The target is a conjugative transposon protein from Bacillota.

Target sequence: MELKYVVPNMEKTFGNLEYAGEGNIEQRRVNGRNTILSRSYNLYSDIQRADDIIVILPVEAGEKHFEVEKRVKLINSRITAEGYKIGNRGFTNYILHADDMIEA

Starting minibinder sequence: SIFESEKVKFKVEKEGDYLLVTVTAKSPEDEDLLSKFRKKVYRRFAKEPGGPPKMKSREAEDGNLLLVFFKEKYEKKALEIIKDFLKELSQ

The predicted pose of the binder on its target:
């Protein structure tokens, strides 16, 4: 079963979010074709400075093109956490999910 | 390798397929420099299709560390970013 998520008070939890660059594109092979499932982006929070923040947007939100450090806001955000490794070092990533991301 | 000023230290190590850069502020007053370095990395990778390197903060007994995991192919760029940052601090 899928893990539960948290709907945060975004202002108190993350403060101002800034665009920090492109992330990964999730794709799946469906009926012999690659289909984009979601796009992720890197964000920076002036409050949650400890780790990378990643937001995952549905394909319906479209491709996002912001300059780095542009203030952004998320629509209908919720949080999950997942384990991640870089080499033999383990980390926790906080993953934001949102319906859209727009200029703040 | 070590690159430093009176305020900040960069330790550069090869770790597997990554160049690991560990950034340490030399005093609590200088911890904002870790955030400034993180932002410089974001700016320098703004046009890279794969995005910025992974960056992680760690709490240590003597202060916070910023870990930056540059892919091996970016070794030259990583060193340039460090040297540029240190040059800017000295001005």
């Amino acid at each position: 079963m899928e893990l539960k998520y948290v709907v945060p008070n975004m202002e108190k939890t993350f403060g101002n979010l800034e665009y920090a660059g492109e992330g990964n594109i999730e794709q799946r092979r469906v009926n012999g074709r690659n289909t984009i499932l979601s796009r992720s982006y890197n964000l920076y929070s002036d409050i949650q400075r400890a780790d990378d923040i990643i937001v995952i947007l549905p394909v319906e939100a479209g491709e996002k093109h912001f300059e780095v450090e542009k203030r952004v806001k998320l629509i209908n955000s919720r949080i999950t956490a997942e384990g991640y490794k870089i080499g033999n070092r383990g980390f926790t990533n906080y993953i934001l999910h949102a319906d859209d991301m727009i200029e703040a | 390798s070590i690159f430093e000023s009176e305020k900040v230290k960069f330790k550069v190590e090869k770790e597997g397929d990554y160049l690991l850069v560990t950034v340490t502020a030399k005093s609590p007053e200088d911890e904002d420099l870790l955030s400034k370095f993180r932002k410089k990395v974001y700016r320098r990778f703004a046009k890279e299709p794969g995005g910025p390197p992974k960056m992680k903060s760690r709490e240590a007994e003597d202060g916070n560390l910023l870990l930056v995991f540059f892919k091996e192919k970016y070794e030259k760029k990583a060193l340039e970013i460090i040297k540029d940052f240190l040059k800017e601090l000295s001005q």

All structures and binding effects described here are computed predictions, and none has been measured.

The Ser35Asp + Lys54Ile mutant is predicted to bind about as well as the starting design, which remains the baseline. Binder Ser35 only grazes target Tyr44 and Arg49, whereas aspartate hydrogen-bonds to the tyrosine and forms a salt bridge with the arginine. Binder Ile54 rests on target Ile86, as the lysine does. Binder Arg38 meanwhile loses its salt bridge to target Asp52, so the gains and losses may cancel.

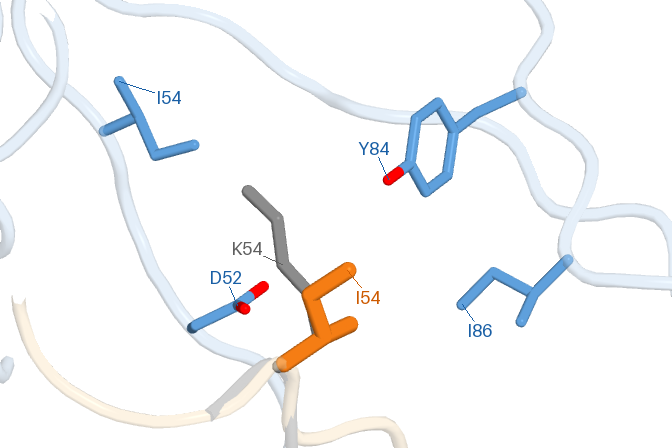
Binder Lys54Ile beside target Asp52, Ile54, Tyr84 and Ile86, with the old side chain gray, the new one orange and target residues blue. Dashes in these pictures mark polar contacts in a single prediction; some don't hold up in repeat predictions, and the text doesn't count them.

The Pro52Ile mutant is expected to keep roughly the baseline's affinity, and is not retained. This binder loop residue trades contact with target Asn42 for Gly21. Elsewhere, contacts around target Val68 and Glu69 shift, and binder Lys56 loses its hydrogen bond to target Asn93. The interface seems to rearrange without net benefit.

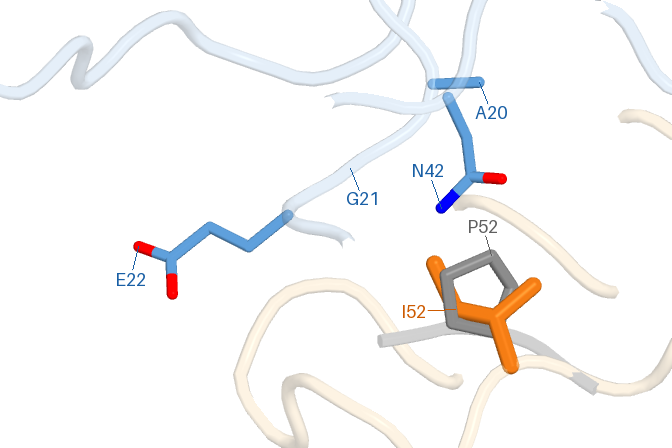
Binder Pro52Ile with target Ala20, Gly21, Glu22 and Asn42.

Under Ala46Leu + Met55Tyr, predicted affinity goes down sharply, and the baseline stands. In the baseline, binder Ala46 touches target Val68 from a loop, and the backbone of Met55, in the binder's fourth strand, hydrogen-bonds to target Asp52. Both replacements are bulkier and may crowd these close approaches, but the mutant cannot be placed reliably on the target, and neither mutation can be singled out.

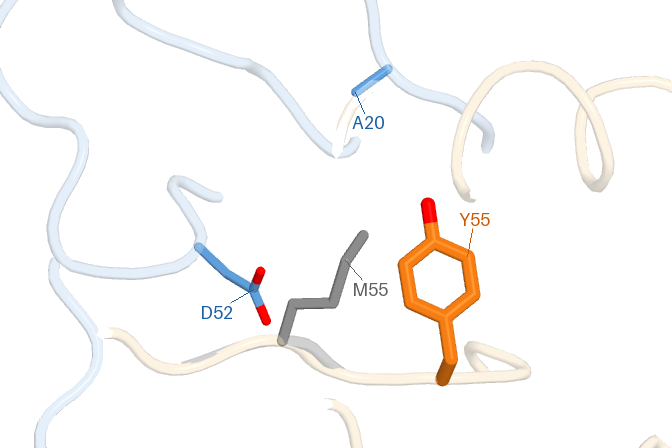
Binder Met55Tyr, laid onto the earlier design's pose, with target Ala20 and Asp52.

The mutant Arg38Ser + Lys54Leu + Arg58Val + Phe69Tyr is modelled as affinity-lowering and is dropped. It removes the binder arginine that pairs with target Asp52. It also alters the three binder residues at 54, 58 and 69, which between them cover target Ile86, Arg89 and Phe91. No dependable complex emerges, so the source of the loss stays unresolved.

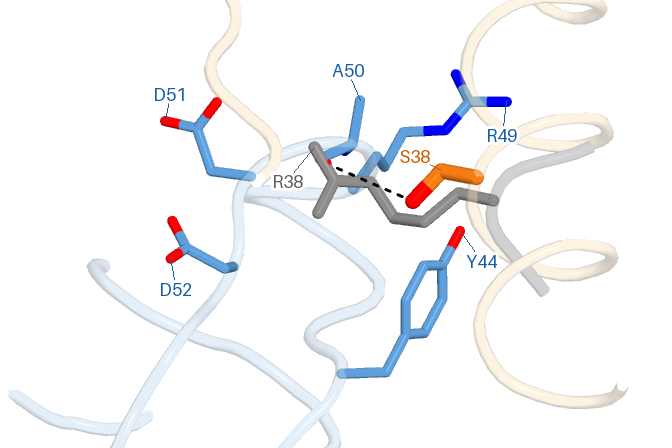
Binder Arg38Ser with target Tyr44, Arg49, Ala50, Asp51 and Asp52.

Lys56Ile, assessed against the target, gives a predicted loss in affinity and is also set aside. Binder Lys56 reaches from the fourth strand along target Asp51 and Phe91 to hydrogen-bond with Asn93. Isoleucine's side chain has neither charge nor hydrogen-bonding groups, so it probably suits this partly acidic spot poorly, although the mutant's placement is too uncertain to check.

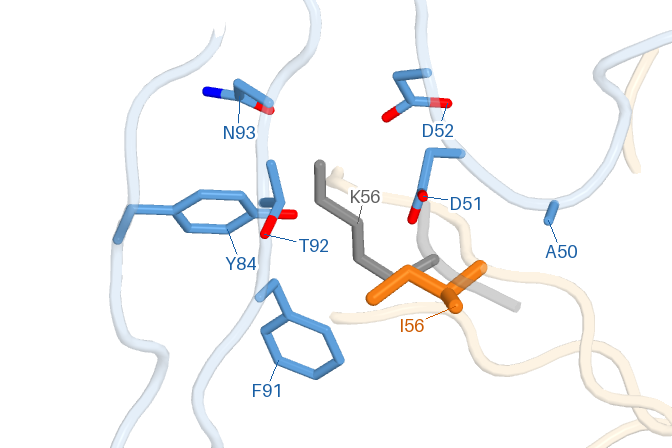
Binder Lys56Ile among target residues including Asp51, Asp52, Phe91 and Asn93.

Arg38Gln is predicted to leave the binder better able to bind the target, and this mutant becomes the baseline. Binder position 38 lies in the first helix. Glutamine gives up arginine's salt bridge to target Asp52 but stays against Tyr44, adds contact with Ala50, and hydrogen-bonds to the backbone of Arg49 and Ala50. Binder Ser35 and Ser57 also gain hydrogen bonds, to target Arg49 and Asp51 respectively. A shorter, neutral side chain appears to fit this target loop better, even at the cost of a charge pair.

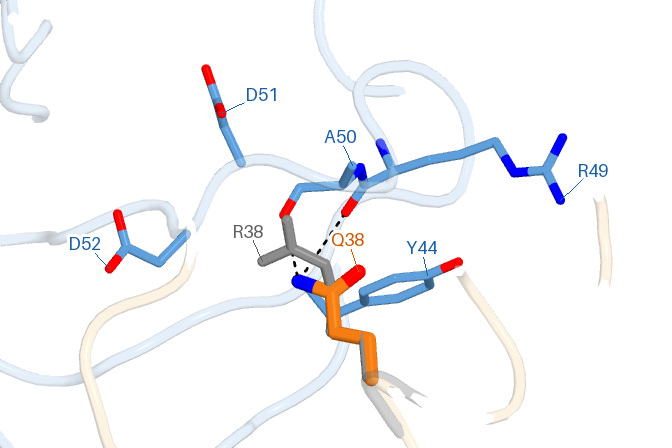
Binder Arg38Gln with target Tyr44, Arg49, Ala50, Asp51 and Asp52.

With Asp17Glu + Met55Ile, the design is a stronger predicted binder than the baseline, and both mutations carry forward. Binder loop residue 17 has no lasting target contact in either form, and Ile55 keeps methionine's backbone hydrogen bonds to target Asp52. Binder Glu15 gains contact with target Arg89. These contacts explain little. Beta-branched isoleucine favors strands and may steady this one, but neither mutation is tested alone.

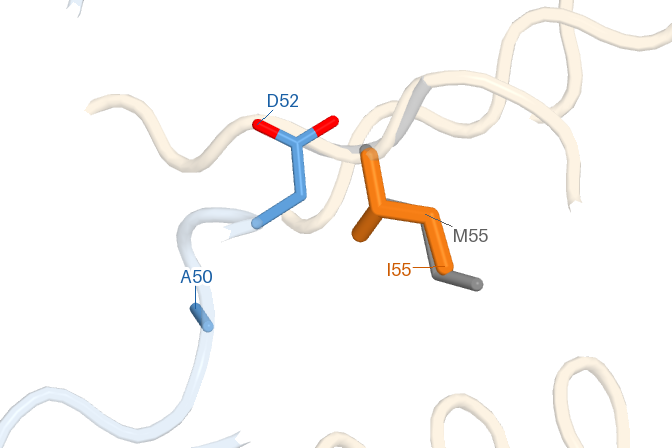
Binder Met55Ile with target Ala50 and Asp52.

The Pro52His mutant is expected to lose affinity, so proline stays. Either residue touches target Asn42. With histidine, the binder backbone at Ala46 and Gly50 gains hydrogen bonds to target Glu22 and Asn24, while binder Leu67 leaves target Phe91 and contacts near target Val68 shift. Added hydrogen bonds do not guarantee improvement. Since isoleucine is tolerated here in the starting design, losing proline's rigidity is unlikely to be the whole explanation.

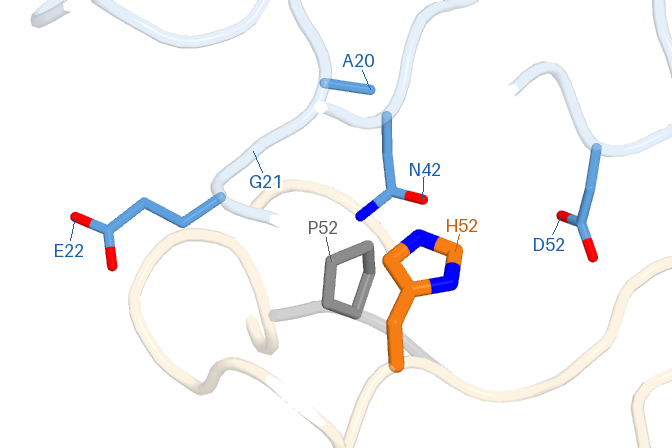
Binder Pro52His with target Ala20, Gly21, Glu22, Asn42 and Asp52.

Under Gln38Lys + Ile55Phe + Lys56Gln + Ser57Ala, computed affinity falls steeply, leaving the baseline unchanged. No trustworthy bound arrangement is found, so only the old contacts offer guidance. Binder Gln38 bonds to the target backbone at Arg49 and Ala50, Ile55 pairs with target Asp52 through its backbone, Lys56 forms a salt bridge with that aspartate, and Ser57 bonds to target Asp51. Changing so many partners of one short loop plausibly spoils the fit.

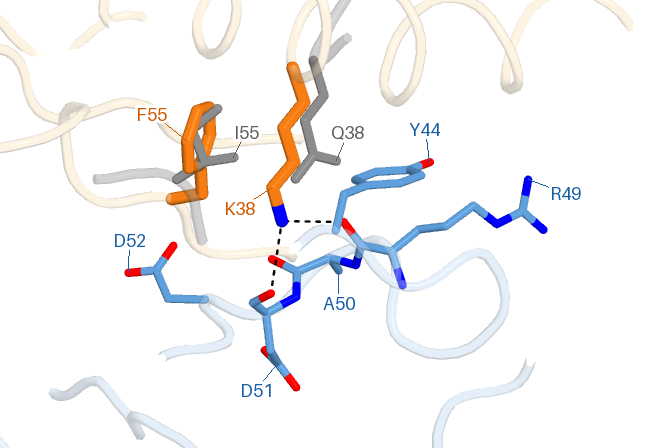
Binder Gln38Lys + Ile55Phe with target Tyr44, Arg49, Ala50, Asp51 and Asp52.

The mutant Ser35Glu + Pro53Leu + Lys56Thr + Tyr74Phe is modelled as affinity-enhancing and becomes the baseline. Binder Glu35 keeps serine's hydrogen bond to target Tyr44 and forms a salt bridge with Arg49. Binder Leu53 makes a backbone hydrogen bond to target Tyr84, perhaps using the amide hydrogen that proline lacks. Binder residue 74 has no stable target contact before or after.

Binder Thr56 surrenders lysine's contacts with target Asp52, Ile86, Phe91 and Asn93 but hydrogen-bonds to Asp51, which an isoleucine side chain cannot do. Binder Ala46 also gains a backbone pairing with target Glu22. Any of these changes could contribute, so the credit belongs to the set.

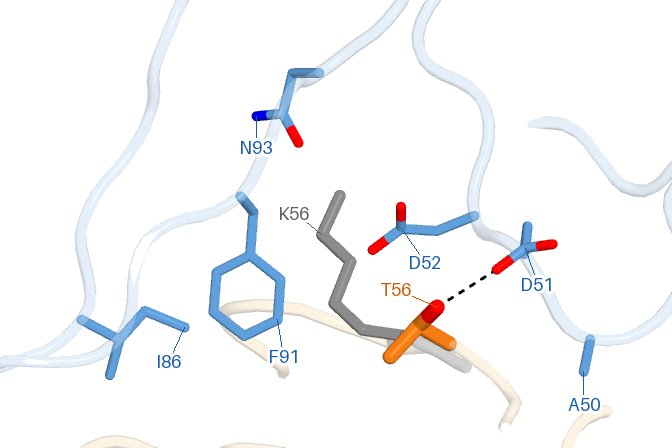
Binder Lys56Thr with target Ala50, Asp51, Asp52, Ile86, Phe91 and Asn93.

Gln38Arg + Lys54Leu, assessed against the target, gives a large predicted loss in affinity and is discarded. In this baseline, binder Lys54 lies along target Tyr84, Ile86 and Phe91, with a salt bridge to Asp52 and a hydrogen bond to Asn93, much like the former role of binder Lys56. Leucine keeps the nonpolar contacts but loses both polar ones. Lys54 lacks those bonds in the starting design, which may be why isoleucine is tolerated there.

Binder Arg38 regains its salt bridge to target Asp52 but loses its hold on Ala50, and binder Glu35 loses its salt bridge to target Arg49. Either mutation, or both, could be responsible.

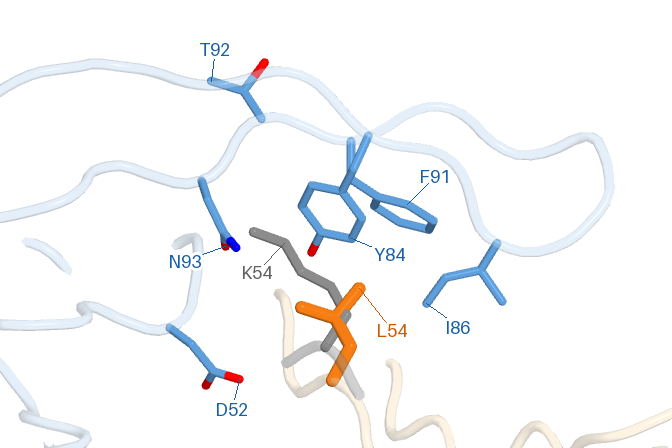
Binder Lys54Leu with target Asp52, Tyr84, Ile86, Phe91, Thr92 and Asn93.

Val23Met is predicted to leave the binder about as able to bind as before, and is not adopted. Neither residue at this position in the binder's third strand makes sustained contact with the target, which fits the neutral result.

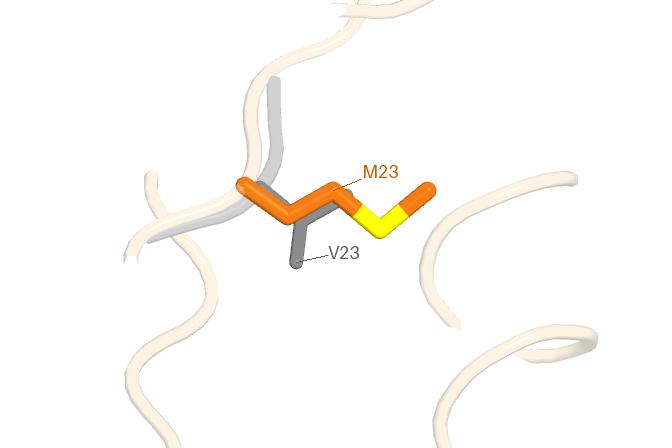
Binder Val23Met, with no target residue near enough to draw.

The Gln38Val mutant is a stronger predicted binder than the baseline and replaces it. Binder Val38 keeps contact with target Ala50 but loses glutamine's contact with Tyr44 and its hydrogen bonds to the target backbone. Binder Glu35 shifts its packing from target Tyr44 to Arg49. The contacts alone do not explain the gain. One possibility is that a compact nonpolar group fits against Ala50 without the cost of stripping water from an amide.

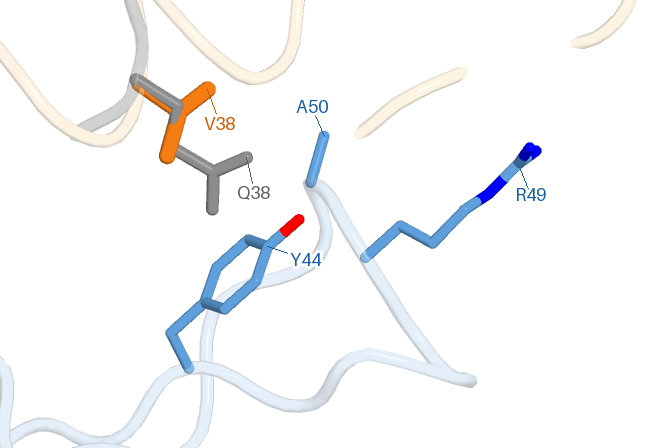
Binder Gln38Val with target Tyr44, Arg49 and Ala50.

The Ile55Phe mutant is expected to lose a great deal of affinity, so isoleucine stays. Both residues touch target Asp52 and make the same backbone hydrogen bonds to it, so the contacts reveal no cause. An aromatic ring may be too bulky here, or may support the binder strand less well. This single mutation also suggests a contributor to the large predicted losses in the earlier mutants with tyrosine or phenylalanine at 55.

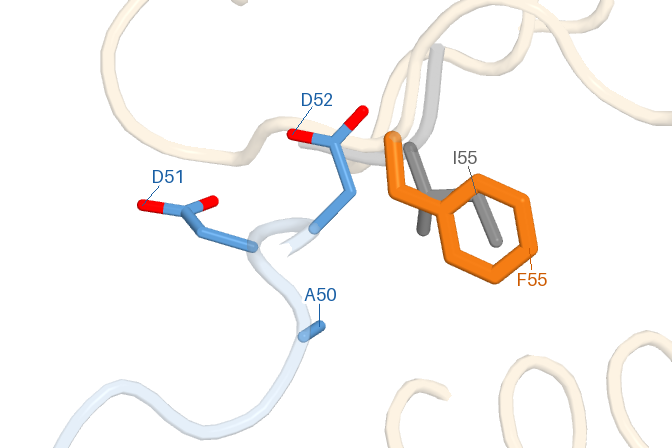
Binder Ile55Phe with target Ala50, Asp51 and Asp52.

Under Glu35Tyr + Asn64Trp, predicted affinity holds roughly steady, and the baseline is kept. Binder Tyr35 lies against target Arg49 and Ala50, giving up glutamate's salt bridge and hydrogen bond, while binder Val38 picks up contact with target Tyr44. Binder Asn64, in the fifth strand, only brushes target Arg49, and tryptophan finds no regular partner. Added packing may offset the lost polar bonds.

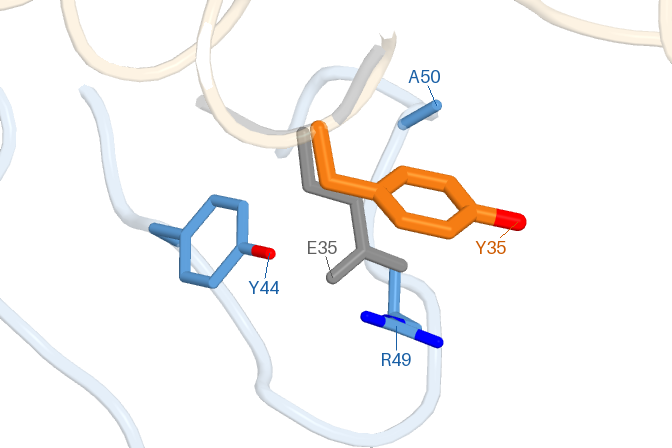
Binder Glu35Tyr with target Tyr44, Arg49 and Ala50.

Glu35Ser is modelled as affinity-preserving, and the baseline keeps glutamate. Restoring the binder's original serine removes the hydrogen bond to target Tyr44 and the salt bridge to Arg49, leaving only faint contact. Those bonds evidently add little, perhaps because water competes for them. Ser35Glu is therefore unlikely to account by itself for the earlier gain in which it takes part.

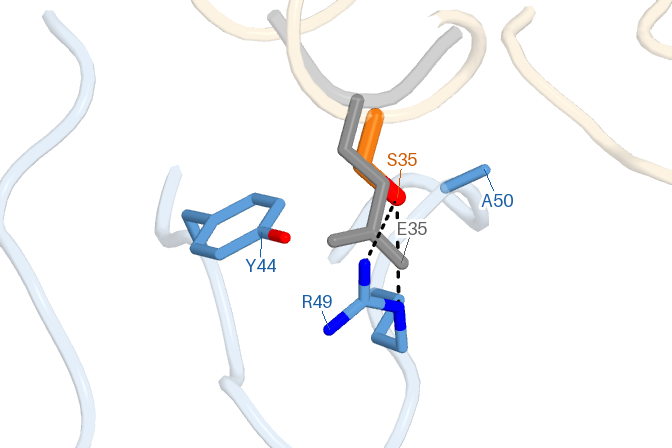
Binder Glu35Ser with target Tyr44, Arg49 and Ala50.

Pro49Ile + Leu53Asp, assessed against the target, gives a large computed loss in affinity and is not kept. Binder Pro49 sits in a loop against target Glu22 and Gly23, and the backbone of binder Leu53 bonds to target Tyr84. Neither replacement holds a target contact. Binder Arg43 and Lys54 also lose contact with target Val68 and Tyr84 respectively. The loop may change shape, or aspartate may be unwelcome near an acidic surface, but the two effects cannot be separated.

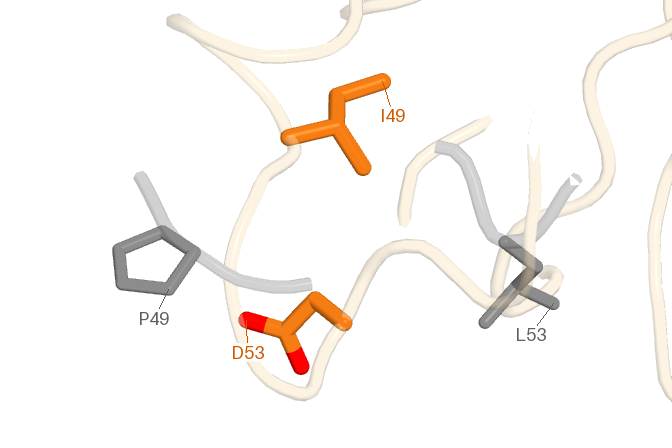
Binder Pro49Ile + Leu53Asp, with the old binder laid onto the new pose and no target residue near enough to draw.

The best design overall carries Asp17Glu + Ser35Glu + Arg38Val + Pro53Leu + Met55Ile + Lys56Thr + Tyr74Phe. It is predicted to bind far better than the starting design, and its interface is modelled with confidence.

Final sequence: SIFESEKVKFKVEKEGEYLLVTVTAKSPEDEDLLEKFVKKVYRRFAKEPGGPLKITSREAEDGNLLLVFFKEKFEKKALEIIKDFLKELSQ

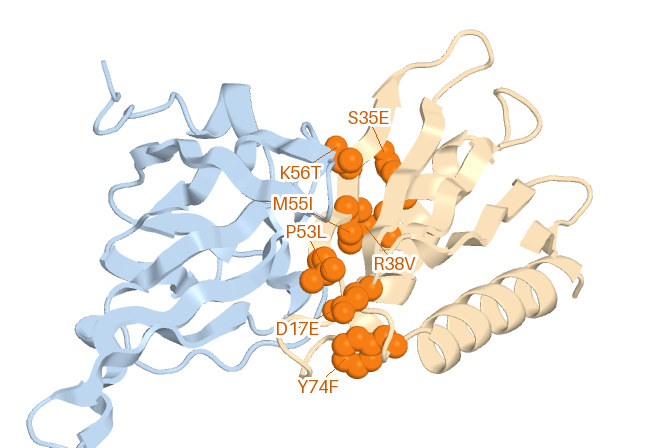
The whole final complex, with the target pale blue, the binder pale orange and side chains that differ from the start as orange spheres.

The predictions favor a binder whose fourth strand lies closely along target Asp51 and Asp52. That means isoleucine at binder position 55, with its backbone paired to Asp52, and small hydroxyl-bearing residues at 56 and 57 bonding to Asp51. Lysine at binder position 54 appears well suited to bridging target Asp52 and Asn93 while lying across Tyr84, Ile86 and Phe91, a patch that binder Tyr18 and Phe69 help cover.

On the binder's first helix, the predictions favor valine over glutamine, and glutamine over arginine, at position 38 facing target Ala50. Position 35 accepts serine, aspartate, glutamate or tyrosine in the mutants tried. Binder Tyr42 rests on target Ala20 and Tyr44, and binder Lys39, Arg43 and, on the second strand, Glu15 pair with target Glu18, Glu69 and Arg89 respectively, though none of these is tested by mutation.

The clearest thing to avoid is an aromatic residue at binder position 55. The predictions also disfavor isoleucine at 56 and histidine at 52. With less certainty, because the mutations come in combination, they argue against removing the charge from Lys54 once it engages target Asp52, and against replacing binder Pro49 while making position 53 acidic.